# Editing a minibinder against an actinomycete response regulator

The target was a putative two-component response regulator from Actinomycetes.

Target sequence: MRGVIPSGDVAGRDSKARMAFSSSSERPVVIADDQTVVREGLRSMLGLFDSLDVVGVASSAEDALALVAEQTPDVLLTDLRMPGIGGIEGIRRLVTSGAATRAVALTTYDDDATIVAALDAGAVGFLNKDADPTAIESALLSAAAVPS

Starting binder: NRLFERFLRVLDRLTDNPEYRLAFAKIFYETAQGFPGDDEETFRRIASIVRRKFWRWVRRAAQ

Folding the sequences together gives this model.
């Protein structure tokens, strides 16, 4: 994609974010979490990063998959413990669909078995919600750079 | 001041929720007291602290 290098481009990103023609290098992200305060808080907090574009939010994995199909984000940031099919099955369906979108899990207090299941389903990253916002940003940018 | 007014304009695009807007504004205002400059680097440093403190506030509200 052709880009423009405007003054005031996002600073502080590594060389990967400054690839050729990457002048408007916002990476589109969809967020999935069933807790309203977390979902809307992530949207607002991540919206302060110049490197990210939160293009949609969902309260279930099913709705997240529909948004991914519609918006084709680079990354899906998903909680694992949601009603319905849940985050692990959501990741599995995303990966088996052949979508270019990459999944990063952001969750709290999960045991090792849950973390392993998310990675086996195809998540390319996992973070505890205690992570610093910069670590969340870095994980999303790294996921966006994973070759399909 | 100039940084705070700039941040309020950012907030207009960031959230419509009055409680979130107030939390962001309060955190920014308090954090900015520790920074004497008004340049882009200063704004970014304040914003980094604001993201961290706001995310902590969200996580506490979710518990």
């Amino acid at each position: 994609m052709r880009g423009v290098i405007p003054s005031g481009d996002v600073a502080g990103r590594d060389s990967k974010a400054r690839m050729a023609f990457s002048s408007s290098s916002e990476r589109p992200v969809v967020i999935a979490d069933d807790q309203t305060v977390v979902r809307e808080g992530l949207r607002s907090m991540l919206g302060l990063f110049d490197s990210l574009d939160v293009v949609g939010v969902a309260s279930s994995a099913e709705d997240a998959l529909a948004l991914v199909a519609e918006q084709t984000p680079d990354v899906l940031l998903t909680d694992l413990r949601m009603p319905g099919i849940g985050g692990i099955e959501g990741i599995r369906r995303l990966v088996t669909s052949g979508a270019a979108t990459r999944a990063v899990a952001l969750t709290t207090y999960d045991d090792d078995a849950t973390i392993v299941a998310a990675l086996d389903a195809g998540a390319v990253g996992f973070l505890n919600k205690d992570a610093d916002p910069t670590a969340i940003e870095s994980a999303l940018l790294s996921a966006a750079a994973v070759p399909s | 001041n100039r940084l705070f007014e700039r941040f309020l304009r950012v907030l207009d695009r960031l959230t419509d929720n009055p409680e979130y807007r107030l939390a962001f504004a309060k955190i920014f205002y308090e954090t900015a007291q520790g920074f004497p400059g008004d340049d882009e680097e200063t704004f970014r440093r304040i914003a980094s602290i604001v993201r961290r403190k706001f995310w902590r506030w969200v996580r506490r509200a979710a518990q």

All structures and binding effects here were computed with a model and judged by its score, not measured.

## Round 1: F54Q

F54, in the binder's third helix, lay against the target's G41 and M45. By the score, F54Q was far inferior to the template (the best design so far, here the starting one). The model could not place the variant reliably. Glycine leaves a flat spot on a helix, which an aromatic ring probably covered better than a flexible, polar glutamine.

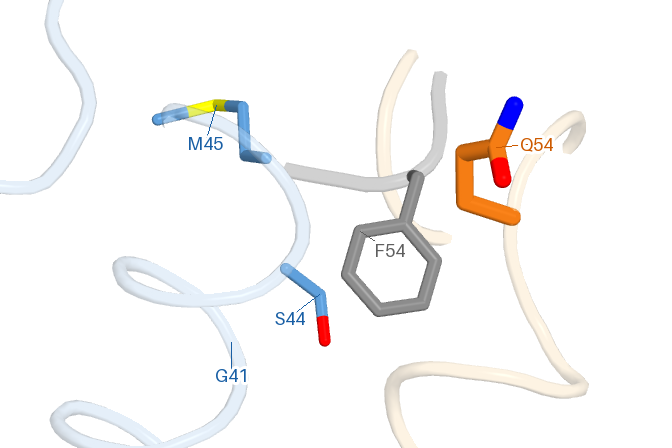
F54Q near the target's G41, S44 and M45, with the old side chain gray, the new one orange and target residues blue. The close-ups each come from a single predicted structure, whose polar contacts are dashed; only those that persist from model to model count as bonds in the text.

## Round 2: V10S

V10, in the first helix, only grazed the target's L48. V10S came out far inferior. Serine made no lasting target contact, and the binder's L14 lost its packing on the target's S44. Valine may have supported the neighbouring interface residues in a way a small polar group could not.

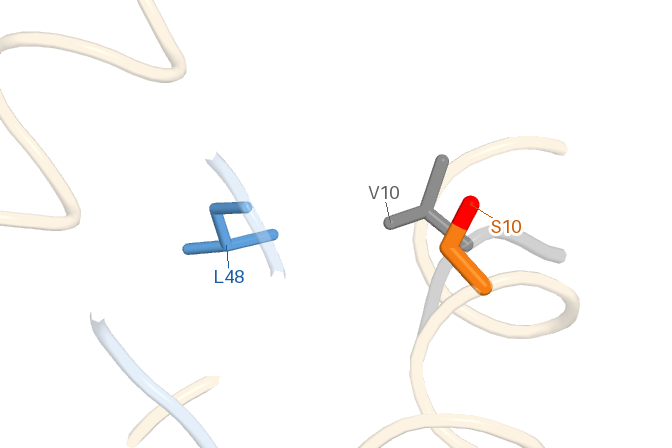
V10S beside the target's L48.

## Round 3: R52Y

R52, in the third helix, rested on the target's P133. R52Y scored about level with the template and was not kept. Tyrosine packed on the target's D132 instead, while the binder's W55 gained a hydrogen bond to the backbone of target A131 and contact with I136. The extra contacts brought no evident benefit.

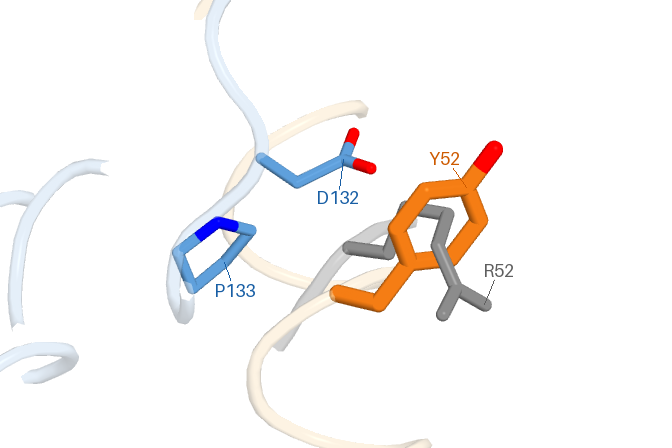
R52Y with the target's D132 and P133.

## Round 4: Y20D

Y20, in the second helix, packed on the target's V37 and E40 and hydrogen-bonded to the V37 backbone. The score put Y20D far below the template, and no dependable binding pose emerged. Aspartate removed the ring and put a negative charge near the acidic E40, either of which could have hurt.

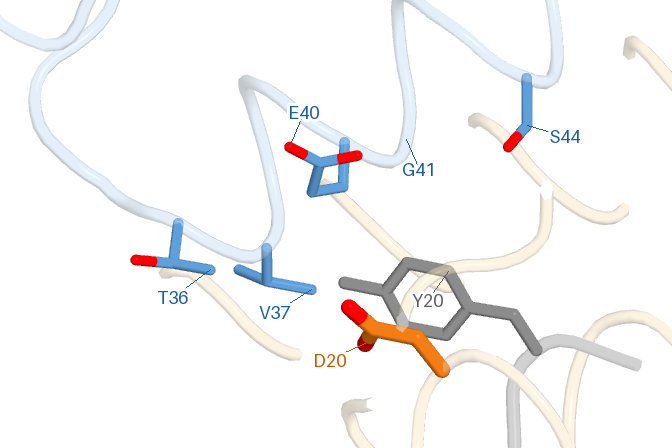
Y20D near the target's V37, E40 and G41.

## Round 5: V58L

V58, in the third helix, sat on the target's V37 and G41. V58L proved far inferior, with the binder's placement left uncertain. Leucine is also hydrophobic but branches farther from the backbone, so its shape may have fitted poorly against the target helix.

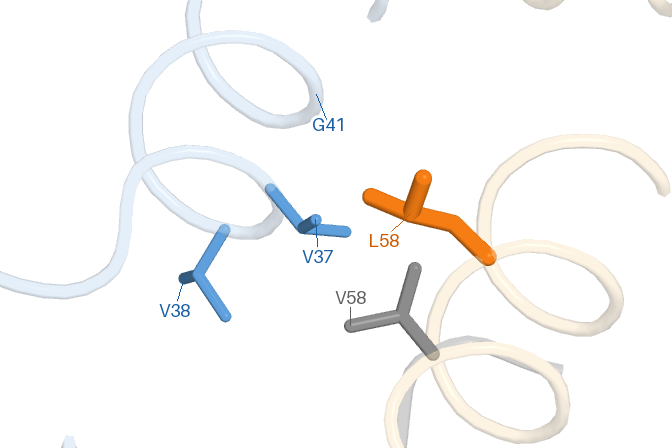
V58L facing the target's V37, V38 and G41.

## Round 6: L14M and R51L

L14, in the first helix, touched the target's S44, G47 and L48. R51, in the third, touched its M45, L48, F49 and P133. Together, L14M and R51L were far inferior by the score, and the complex could not be modelled with confidence. Two well-connected positions had changed at once, so this round could not separate their effects.

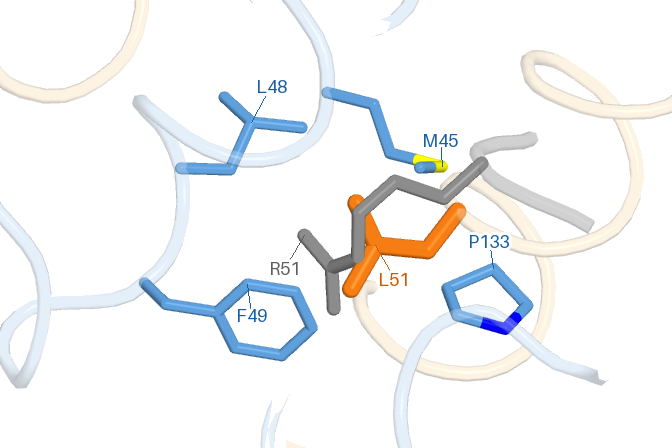
R51L, one of the two edits, among the target's M45, L48, F49 and P133.

## Round 7: R59S

R59, late in the third helix, packed against the target's D130 and formed a salt bridge with it. R59S was inferior to the template. Serine merely brushed the target's K129, although the binder's Y20 gained contact with target G41 and W55 a hydrogen bond to the A131 backbone. Serine was probably too short to engage this target loop well.

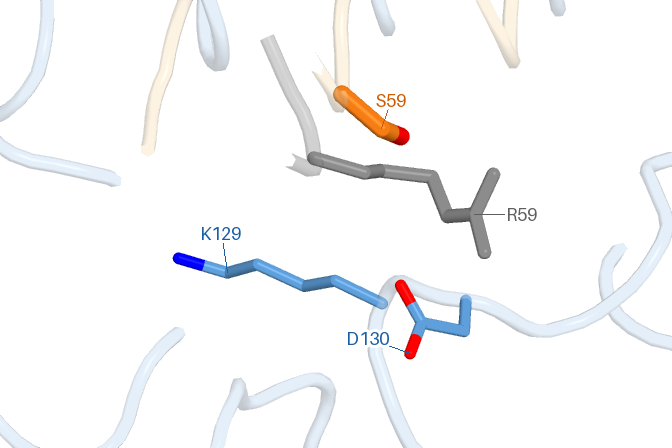
R59S near the target's K129 and D130.

## Round 8: R51L

Here R51L was made alone, replacing the arginine that lay on the target's M45, L48, F49 and P133. It scored as far inferior, enough to account for round 6 without L14M. Yet leucine kept all four contacts, the binder's V10 gained packing on target L48, and W55 bonded to the target's A131 backbone. The contacts did not explain the drop; arginine's length or charged tip may have mattered.

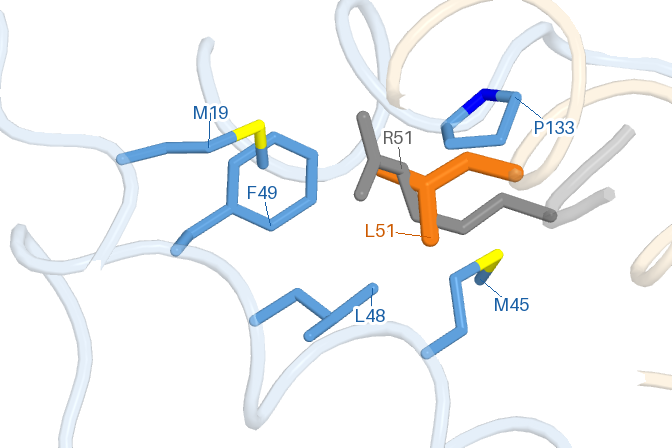
R51L with the target's M45, L48, F49 and P133.

## Round 9: R51I

R51I put a beta-branched side chain in place of the same arginine, over the target's M45, L48, F49 and P133. The result was far inferior, with no trustworthy pose. Although this patch was hydrophobic, a compact nonpolar residue seemed a poor substitute for arginine's long stem and polar end.

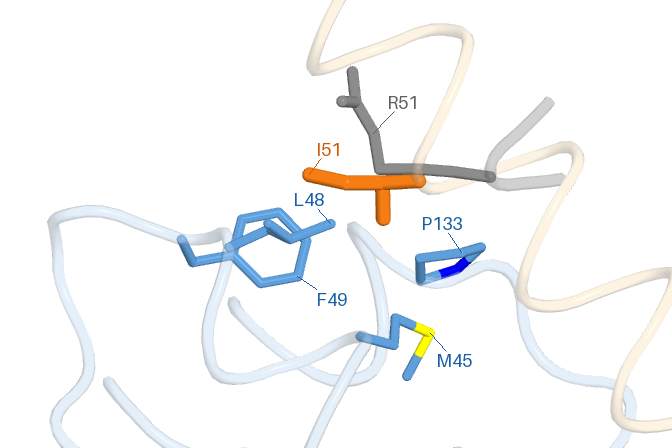
R51I near the target's M45, L48, F49 and P133.

## Round 10: Y29D

Y29, in the second helix, had no consistent contact with the target. Y29D was superior by the score and became the template. Aspartate made no such contact either, so the cause was unclear. It may have acted through the fold or overall charge of this arginine-rich binder.

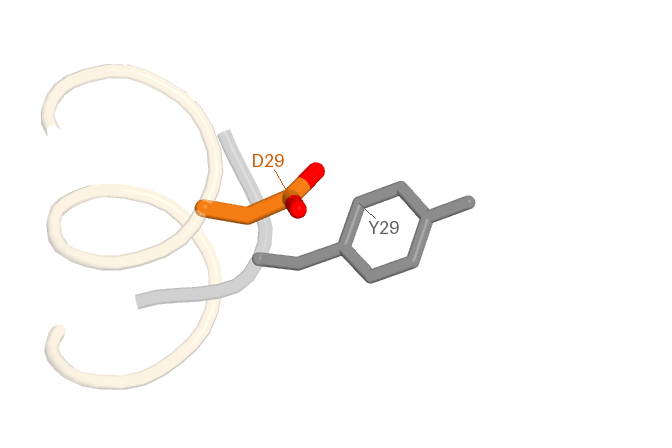
Y29D, with no target residue close enough to be drawn.

## Round 11: R52N and R59N

In the new template, R52 touched the target's P133, while R59 packed on its K129 and formed a salt bridge with D130. R52N with R59N came out inferior. N52 stayed on P133, N59 hydrogen-bonded to the K129 backbone in place of the salt bridge, and the binder's W55 gained contact with target I136. A shorter side chain at 59 was a plausible cause, as in round 7, but neither edit was isolated.

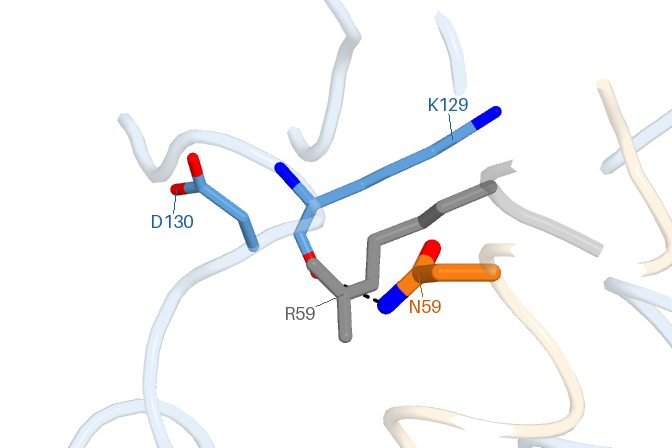
R59N, one of the two edits, beside the target's K129 and D130.

## Round 12: R59Q

R59Q alone replaced the arginine that met the target's K129 and D130. The score was essentially unchanged, and the template kept R59. Glutamine hydrogen-bonded to the K129 backbone, so the salt bridge appeared dispensable. Asparagine had made that bond too, which left glutamine's extra length or the retained R52 as possible reasons for the difference.

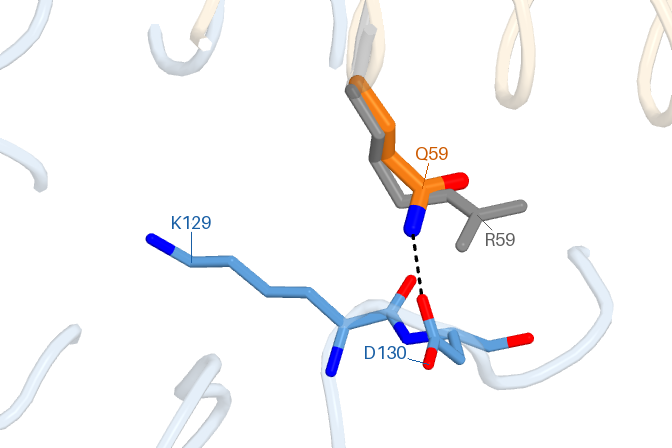
R59Q beside the target's K129 and D130.

## Round 13: L14I and V58R

L14 packed on the target's S44, G47 and L48, and in this template its backbone hydrogen-bonded to target R43. V58 lay on the target's V37 and G41. Combining L14I and V58R gave a far inferior design that the model could not dock convincingly. A long, charged arginine may have crowded the site at 58, though L14I could also have contributed.

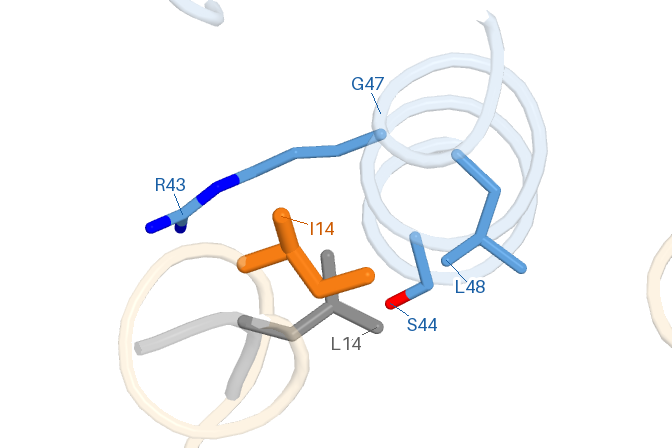
L14I, one of the two edits, near the target's R43, S44, G47 and L48.

## Round 14: Y20F

Y20F removed only the hydroxyl from the tyrosine that packed on the target's V37 and E40 and bonded to the V37 backbone. It was superior by the score and joined Y29D in the template. F20 kept the packing and added target G41, despite losing that hydrogen bond and another between the binder's R51 and the target's L48 backbone. Taken with Y20D, this suggested that the ring was what counted.

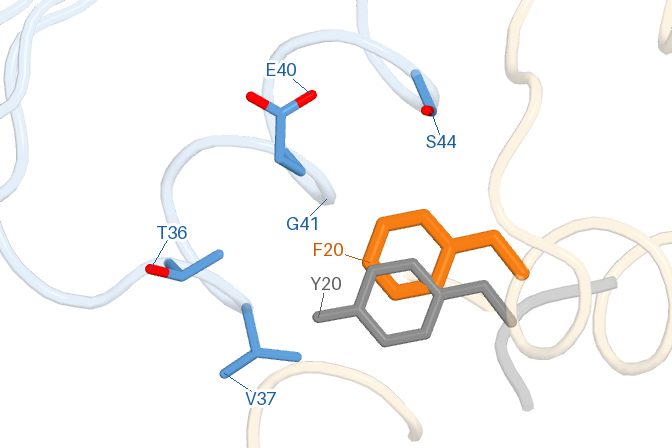
Y20F against the target's V37, E40 and G41.

## Round 15: A47L and A61K

Both alanines lay in the third helix, where A47 had no stable target contact and A61 just skimmed the target's V37. A47L with A61K scored as superior, and both were carried forward. L47 still made no stable target contact, while K61 packed on V37. Lysine's hydrocarbon stem may have covered the valine, or leucine may have steadied the binder, but neither could be credited alone.

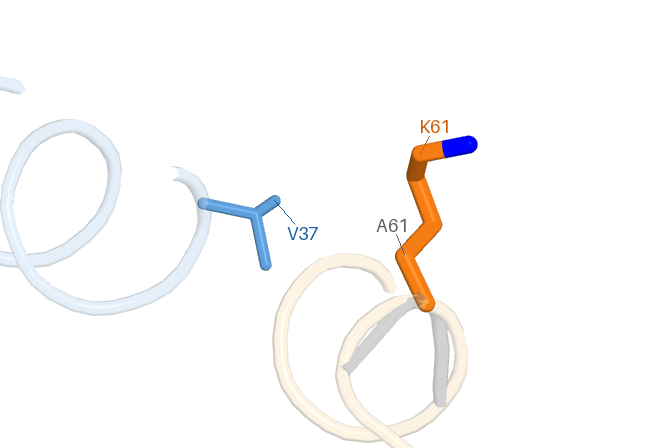
A61K, one of the two edits, beside the target's V37.

## Round 16: K61E

K61E reversed the charge of the lysine resting on the target's V37. It was about even with the template, so lysine stayed. Glutamate only lightly touched V37, which suggested that neither positive charge nor close packing was essential here.

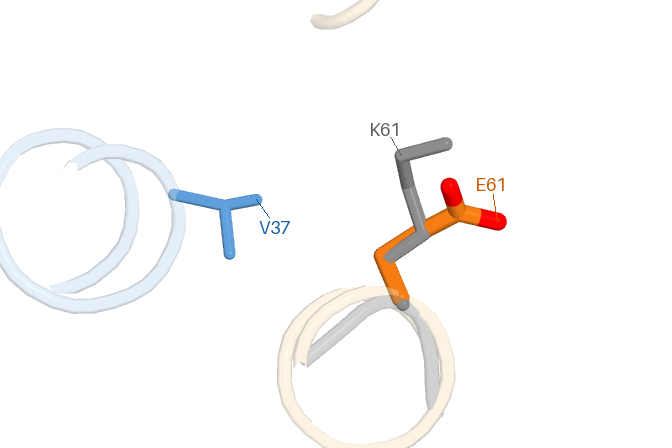
K61E beside the target's V37.

## Round 17: V58I

V58I added one carbon to the valine sitting on the target's V37 and G41. The score showed no real difference, and valine was retained. Isoleucine kept both contacts. Unlike leucine, which had been tried on an earlier template, it shares valine's beta branch, so shape probably mattered more than size.

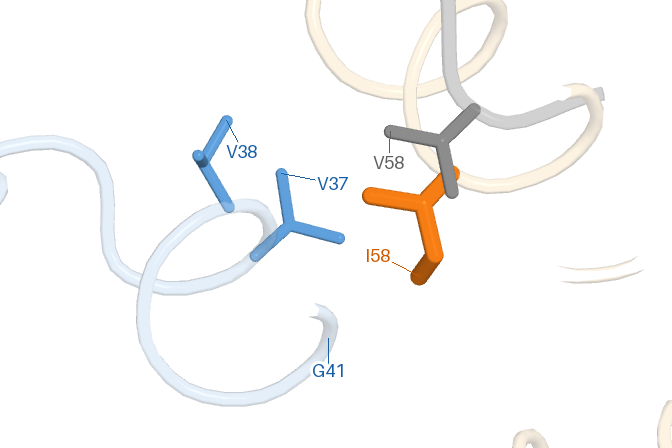
V58I facing the target's V37, V38 and G41.

## Round 18: F54S

F54S replaced the ring covering the target's G41 and M45 with a small polar side chain. It was far inferior by the score, and its binding pose was unresolved. As with glutamine, the likely cause was the loss of a broad hydrophobic surface.

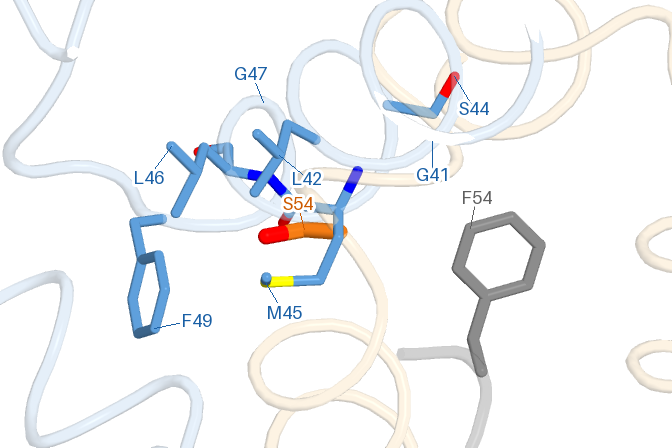
F54S laid onto the earlier design's pose, near the target's G41, S44 and M45.

## The best design and what the predictions favor

The best design came from round 15 and carried Y20F, Y29D, A47L and A61K. Its predicted binding was far superior to the starting design's, with a confidently modelled interface.

Final binder: NRLFERFLRVLDRLTDNPEFRLAFAKIFDETAQGFPGDDEETFRRILSIVRRKFWRWVRRKAQ

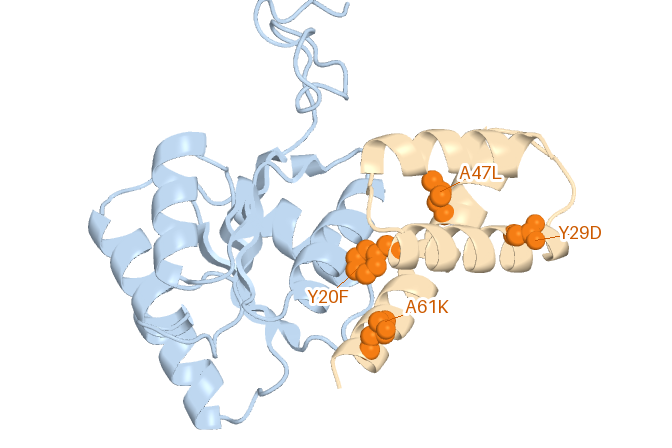
The whole final complex, with the target pale blue, the binder pale orange and the side chains that differ from the start as orange spheres.

The predictions favored close, largely hydrophobic coverage of the target helix from V37 to L48. On the binder, that meant phenylalanine at 20 and 54 and a beta-branched valine or isoleucine at 58, all meeting the target's G41. Binder L14 and F24 covered the target's S44 and L48, apparently supported by V10. Binder W55 packed on the target's L42, M45, K129 and P133 and bonded to the K129 backbone, though neither it nor F24 was edited.

Arginine was favored at binder position 51, across the target's M45, L48, F49 and P133. A long polar residue, arginine or glutamine, suited position 59 beside the target's K129 and D130. Positions 52 and 61 were more tolerant, accepting tyrosine and glutamate respectively. Away from the interface, the predictions favored D29, and L47 as part of a pair with K61.

They argued against serine at binder positions 10 or 59, aspartate at 20, leucine or isoleucine at 51, polar replacements at 54, and leucine at 58.